# Reshaping a minibinder against a Moorena SPOR domain

The surface covered by the binder ran from a proline-rich loop and short helix, across exposed β-strands, to a second helix. It belonged to a SPOR domain-containing protein from an unclassified Moorena.

Target sequence: MPKQQVVTGHKTTAPPPSQSTKINYYVILDDGSSSGLAKARKIVPGAFLGRFPQGMRIQMGAFRNEAKANALANQLRQQGMSVSIYIP

The 71-residue minibinder met this surface mainly through its first helix and two strands.

Starting binder: LLSEKELEELTDKYLDLLDKAKNIKEARKIAKEFEEIYRKNSSKYILVIMVMPGSKPNGYDYNMRWEPKKQ

Backbone model:
């Protein structure tokens, strides 16, 4: 079971299913606050709070393809956001 | 219900389709189909996929998560 757990919605997560290993690139904001989420959703309506090894973070996208993750991350950085790509 | 292995294969198939979609309308159709099939075939989880406009013409991005089923 991977150590990383992704909290989806507003509930404590069970360990993710094995199919989640097909997603290798998570685009996250360094901000995990509720006010940060509200701002993020103005740009990415599908943004949500997730739990990552570094703590609660706002997940903006989840991709199998690194190029897609990089493209989104670059777009968000151009808009002034502090963005990381988490690789499980 | 599908086995863990079969759900992995289903996921591979649909992620490939999603990555090959030519526009956001097609991507949303694929995502909805994937969510529905996954929900019907997994006893433990649902899949939630949100598709959004991307930065490139006709581009799109997506966000996704697995949520435990209630019950």
């Amino acid at each position: 079971m991977p150590k990383q757990q992704v909290v989806t919605g507003h509930k404590t997560t069970a360990p993710p299913p094995s199919q989640s290993t097909k997603i290798n690139y998570y685009v996250i904001l360094d901000d995990g606050s509720s006010s940060g989420l509200a701002k993020a959703r103005k740009i990415v309506p599908g943004a949500f709070l997730g739990r990552f090894p570094q703590g609660m973070r706002i997940q903006m996208g989840a991709f199998r393809n690194e190029a897609k993750a990089n493209a989104l991350a670059n777009q968000l950085r151009q808009q002034g956001m502090s963005v990381s790509i988490y690789i499980p | 219900l599908l086995s863990e292995k079969e759900l992995e294969e289903l996921t591979d198939k649909y992620l490939d389709l999603l990555d090959k979609a030519k526009n956001i309308k097609e991507a949303r159709k694929i995502a909805k189909e994937f969510e529905e099939i996954y929900r019907k075939n997994s006893s433990k989880y649902i899949l939630v996929i949100m598709v959004m406009p991307g930065s490139k013409p006709n581009g799109y991005d997506y966000n996704m998560r697995w949520e435990p089923k209630k019950q």

All structures and binding effects here were computed, and experiments might show otherwise. Each variant was built on and compared with the baseline, the best design up to that point.

## 1. N63L+R65F+W66E

Incorporating N63L+R65F+W66E was predicted to reduce affinity sharply. On the binder's second strand, Asn63 had hydrogen-bonded to the target backbone at Gly46, Gln59, Met60 and Gly61. Arg65 had rested against target Phe48, and Trp66 against target Pro17, Gln19, Ser20 and Ile23. The variant had no reliable placement. Losing the amide and the indole may both have mattered, but their effects were not separated.

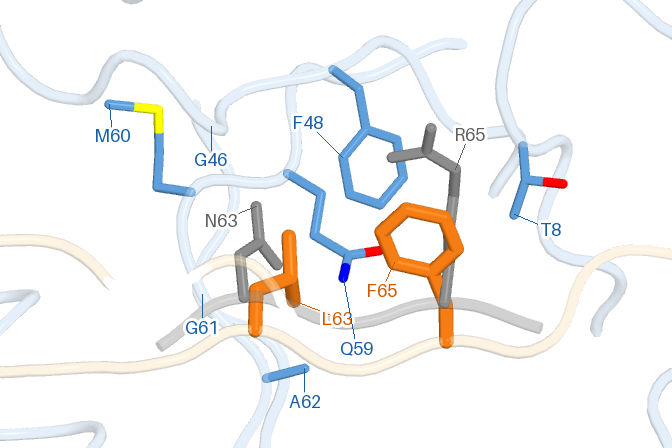
N63L and R65F overlaid on the earlier pose, with old side chains gray, new ones orange, and target residues including Phe48 and Gln59 blue. Each close-up shows one of several predicted models, with close polar atoms joined by dashes; the description keeps to bonds found in a majority of the models.

## 2. D12Y

The computed verdict on D12Y was strongly detrimental. Asp12, on the binder's first helix, had formed salt bridges with target Lys22 and Arg64. No convincing complex emerged, plausibly because a bulky, neutral tyrosine could not pair with those positive charges.

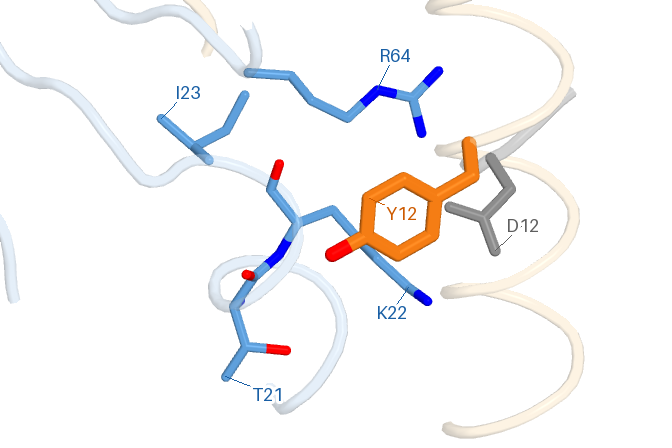
D12Y overlaid on the earlier pose beside target Lys22 and Arg64.

## 3. E9K

According to the structural model, E9K increased binding. Neither residue at this position in the binder's first helix kept a steady contact with the target, so the contacts did not explain why reversing the charge helped. E9K entered the baseline.

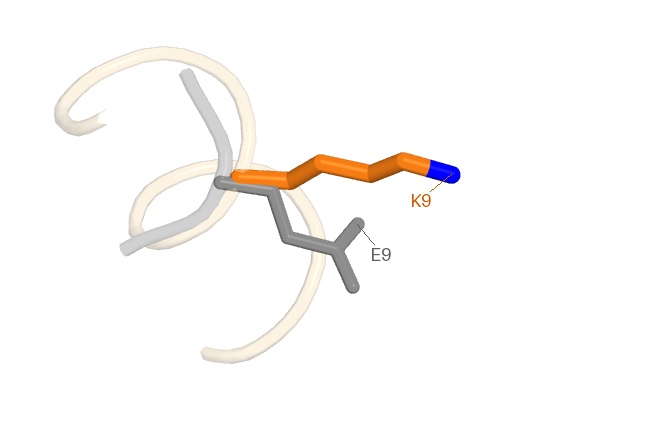
E9K, with no target residue near enough to draw.

## 4. T11Y+R65W

The T11Y+R65W variant showed greatly reduced predicted binding. Binder Thr11 had nestled against target Gln19 and Lys22 from the first helix, while binder Arg65 met target Phe48. The large rings may have crowded these sites, but without a dependable pose neither could be blamed.

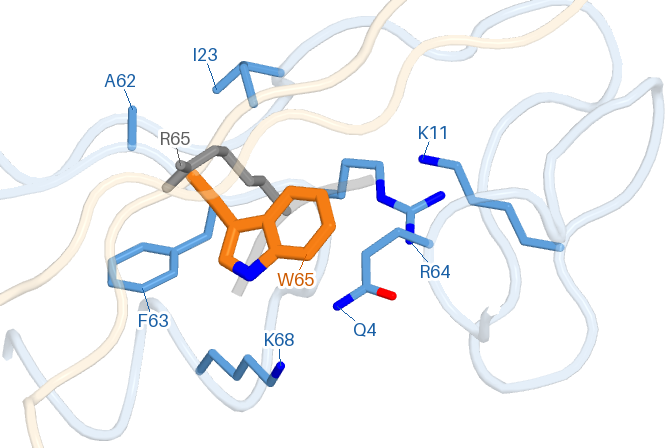
R65W with target residues including Lys11, Phe63 and Arg64.

## 5. T11V+D61F

The modelled outcome of T11V+D61F was a more stable complex. Binder Val11, similar in shape to threonine, still touched target Gln19 and Lys22. On the second strand, Asp61 had met only target Leu72, whereas Phe61 also reached target Val44 and Phe63. Replacing a carboxylate with a ring probably suited this hydrophobic patch, although neither replacement was tested alone. Despite some losses, including the salt bridge from binder Asp12 to target Lys22, both were carried forward.

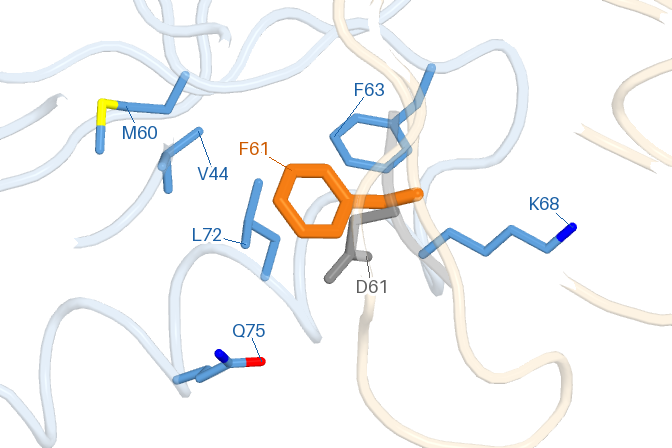
D61F with target Val44, Phe63 and Leu72.

## 6. N63S

From the prediction, it seemed that N63S left affinity far lower. The binder could no longer be placed with confidence. Serine is polar, but its short hydroxyl side chain probably could not reproduce the several hydrogen bonds from binder Asn63 to the target backbone.

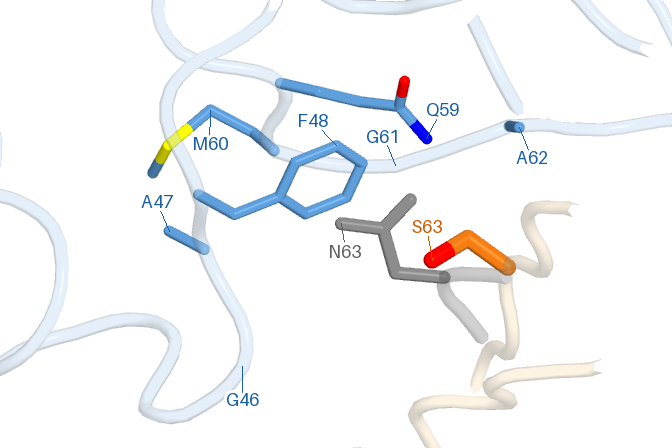
N63S with target Gly46, Gln59, Met60 and Gly61.

## 7. W66N

Incorporating W66N greatly reduced the expected affinity. Binder Trp66 had covered target Pro17, Gln19 and Ser20 and hydrogen-bonded to that glutamine, while asparagine touched only target Pro15. The pose shifted, and binder Glu4 and Leu7 lost their hold on the target's short helix. The broad indole apparently helped to seat this end of the interface.

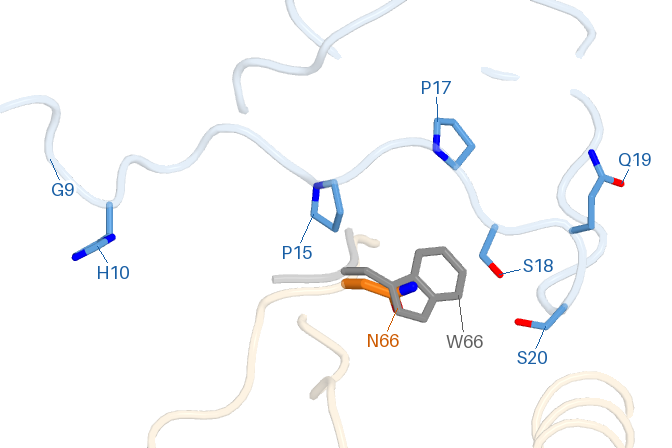
W66N with target Pro15, Pro17, Gln19 and Ser20.

## 8. L7R+W66T

L7R+W66T was judged highly detrimental in the calculation. Leu7, on the binder's first helix, had leaned on target Gln19, but arginine found no lasting partner. Binder Thr66 only grazed target Val6, Gly9, His10 and Lys11, and the pose moved. Given the W66N result, removing the indole may have been enough to cause the decline.

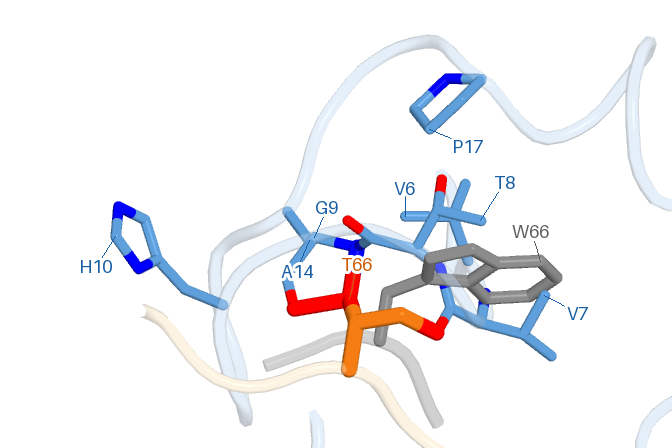
W66T with target Val6, Gly9, His10 and Pro17.

## 9. M50N+F61D+M64I

In the structural model, M50N+F61D+M64I decreased binding severely. From the binder's strands, Met50 had touched target Gly46, Phe61 the hydrophobic patch, and Met64 target Ile23. No trustworthy pose remained. Making two nonpolar contacts polar was a plausible cause, though each replacement's share was unknown.

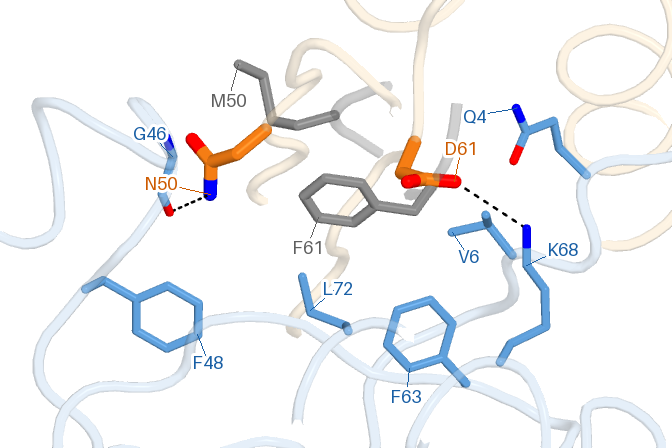
F61D and M50N with target Gly46, Phe63 and Leu72.

## 10. E4F+D16T

The E4F+D16T variant showed much weaker computed binding. On the binder's first helix, Phe4 lay against target Pro17, giving up glutamate's hydrogen bonds to target Ser18 and Gln19. Binder Thr16 hydrogen-bonded to target Arg64, which aspartate had only brushed. Binder Leu7 and Val11 lost their packing, suggesting that the new contacts did not compensate for a loosened helix.

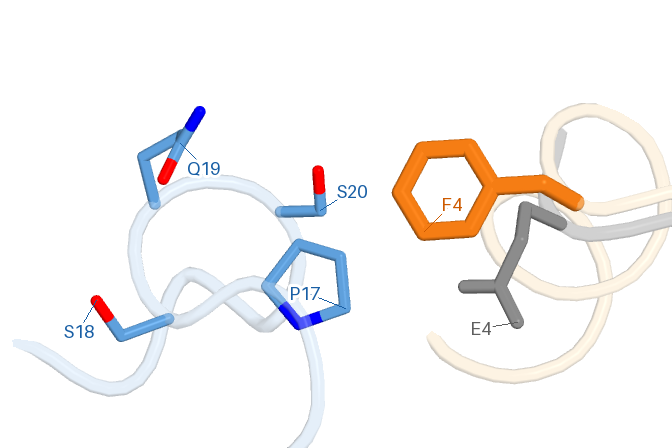
E4F with target Pro17, Ser18 and Gln19.

## 11. L2F+S43K+M64I

The predicted outcome of L2F+S43K+M64I was a less stable complex. Binder loop positions 2 and 43 had no persistent target contact before or after. Binder Ile64 kept methionine's contact with target Ile23 and its backbone hydrogen bond to target Gln59. Target Ile23 lost binder Leu15 as a partner but gained binder Trp66. These small changes did not clearly explain the result.

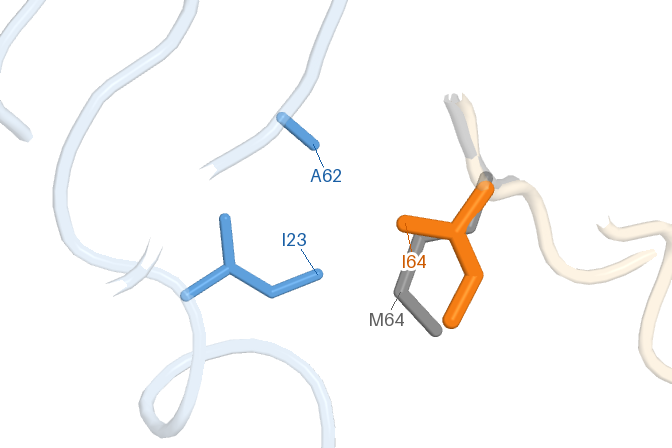
M64I with target Ile23 and Ala62.

## 12. Y45V

It appeared that Y45V left modelled affinity much lower. Tyr45, on the binder's first strand, had lain against target Pro17, while valine made no steady contact. Binder Glu4 and Leu7 also let go of the target's short helix. Aromatic faces pack well on proline, and valine was probably too short to substitute.

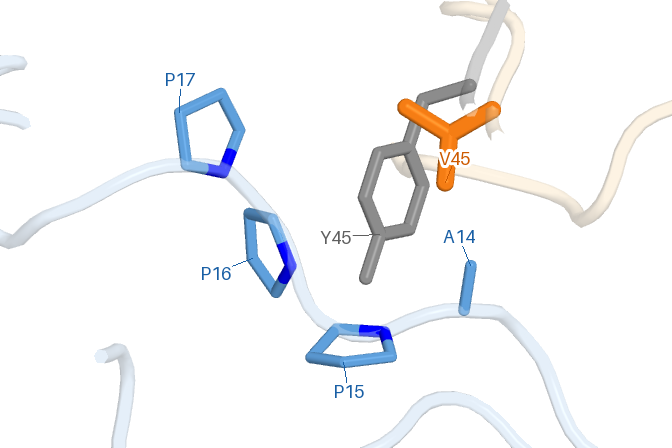
Y45V with target Pro15, Pro16 and Pro17.

## 13. Y45G

Incorporating Y45G was expected to reduce affinity steeply. Removing the side chain erased its contact with target Pro17, the binder shifted, and its Glu4 and Leu7 again disengaged. As with valine, this suggested that the ring supported contacts beyond its own.

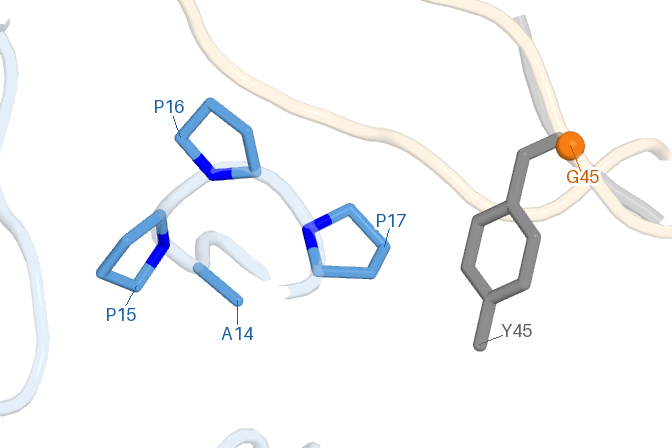
Y45G with target Ala14 through Pro17.

## 14. D19Y+I37E+M52F

The computed verdict on D19Y+I37E+M52F was beneficial. On the binder's first helix, Tyr19 lay against target Asn65 and Lys68, replacing a backbone hydrogen bond to that lysine. On the first strand, Phe52 kept methionine's contact with target Val44 and exchanged target Pro45 and Gly46 for Leu72. Position 37, on the second helix, had no steady target contact in either form.

Binder Asp12 regained its salt bridge to target Lys22, and binder Ser55 and Tyr60 added backbone hydrogen bonds to target Gln75 and Lys68, respectively. Binder Tyr62 lost its backbone pairing with target Ala62, and binder Phe61 left target Val44. The two new rings may have improved coverage around the target's second helix, but neither was tested alone. All three replacements joined the baseline.

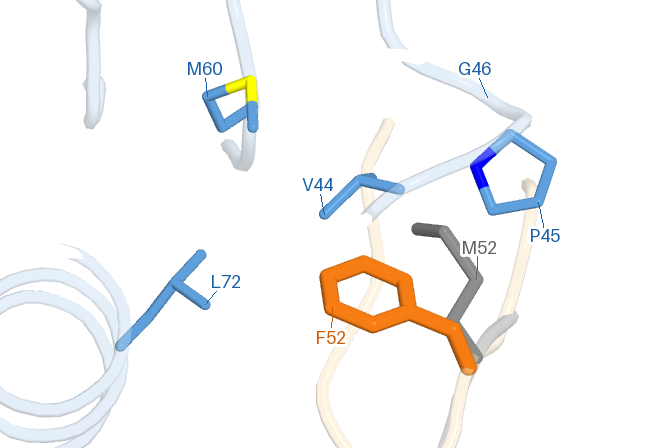
M52F with target Val44, Pro45, Gly46 and Leu72.

## 15. M64F

According to the model, M64F decreased binding substantially. Binder Phe64 retained the contacts with target Ile23 and Gln59 and added target Ala62. However, binder Glu8 and Tyr38 lost interactions with target Gln19, and binder Tyr19 with target Lys68. The rigid ring may have fitted locally at the expense of the wider interface.

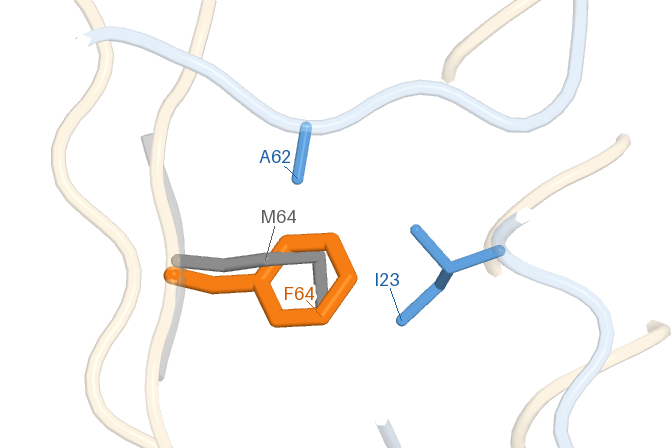
M64F with target Ile23 and Ala62.

## 16. S55N+N63V

The S55N+N63V variant showed far poorer predicted binding. Ser55, in a binder loop, had hydrogen-bonded to target Gln75, but the new complex was too uncertain for contacts to be assigned. Valine's side chain cannot form hydrogen bonds, so losing binder Asn63 was the likelier cause, consistent with N63S.

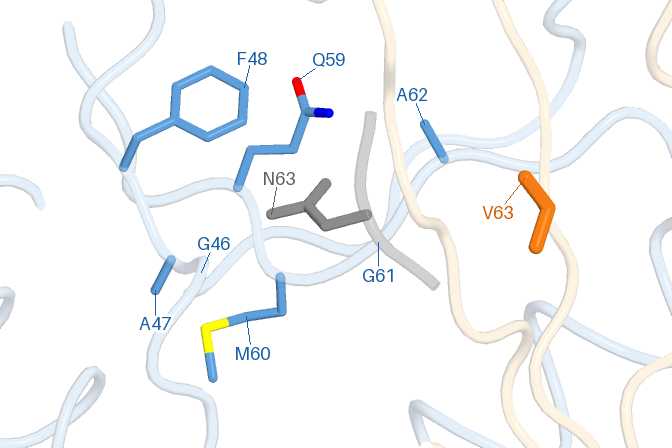
N63V overlaid on the earlier pose near target Gly46, Gln59 and Gly61.

## 17. Y45G+R65Y

The modelled outcome of Y45G+R65Y was a greatly destabilized complex. Binder Tyr45 had touched target His10 and Pro17 and hydrogen-bonded to the backbone of target Pro15. Binder Arg65 had met target Phe48, close to the like charge of target Lys11. No credible pose was found. Any relief of that repulsion was probably outweighed by Y45G, which had already fared badly alone.

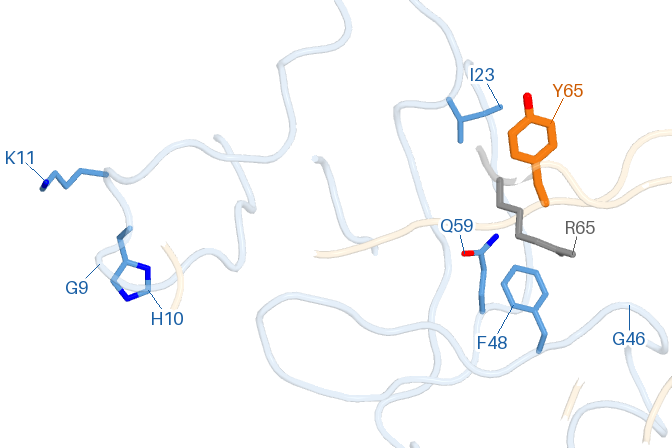
R65Y with target His10, Lys11 and Phe48.

## The resulting design and the target's preferences

The best design was variant 14, carrying E9K+T11V+D19Y+I37E+M52F+D61F. Its predicted binding was far better than that of the starting binder, and its interface was modelled with confidence.

Final binder: LLSEKELEKLVDKYLDLLYKAKNIKEARKIAKEFEEEYRKNSSKYILVIMVFPGSKPNGYFYNMRWEPKKQ

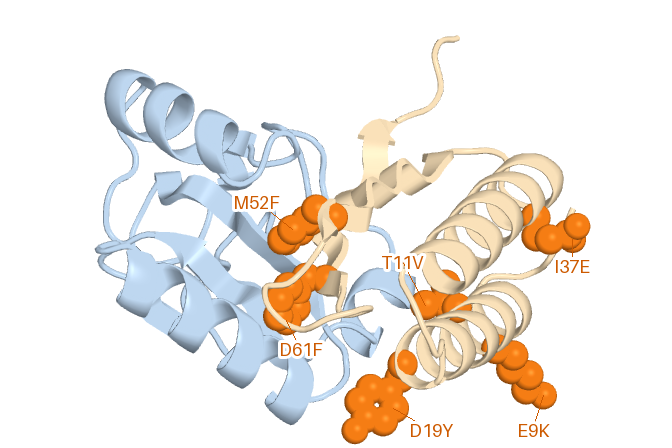
The final complex, with the target pale blue, the binder pale orange, and side chains that differ from the start as orange spheres.

The predictions favored keeping three binder anchors: the Asn63 amide against the target backbone, and the Tyr45 and Trp66 rings around target Pro17. Along the binder's first helix, they favored acidic Asp12 beside target Lys22 and Arg64. Combined replacements suggested, less firmly, a hydrogen-bonding Glu4 and modest aliphatic side chains at binder positions 7 and 11.

Predicted gains accompanied phenylalanines at binder positions 52 and 61, over target Val44, Phe63 and Leu72, and binder Tyr19 near target Lys68, although all arrived alongside other replacements. Binder Lys9 was favored without an evident contact. The predictions disfavored shrinking the anchors, removing the Asn63 amide, and putting aromatic rings at binder positions 12 or 64, where aspartate and flexible methionine fared better.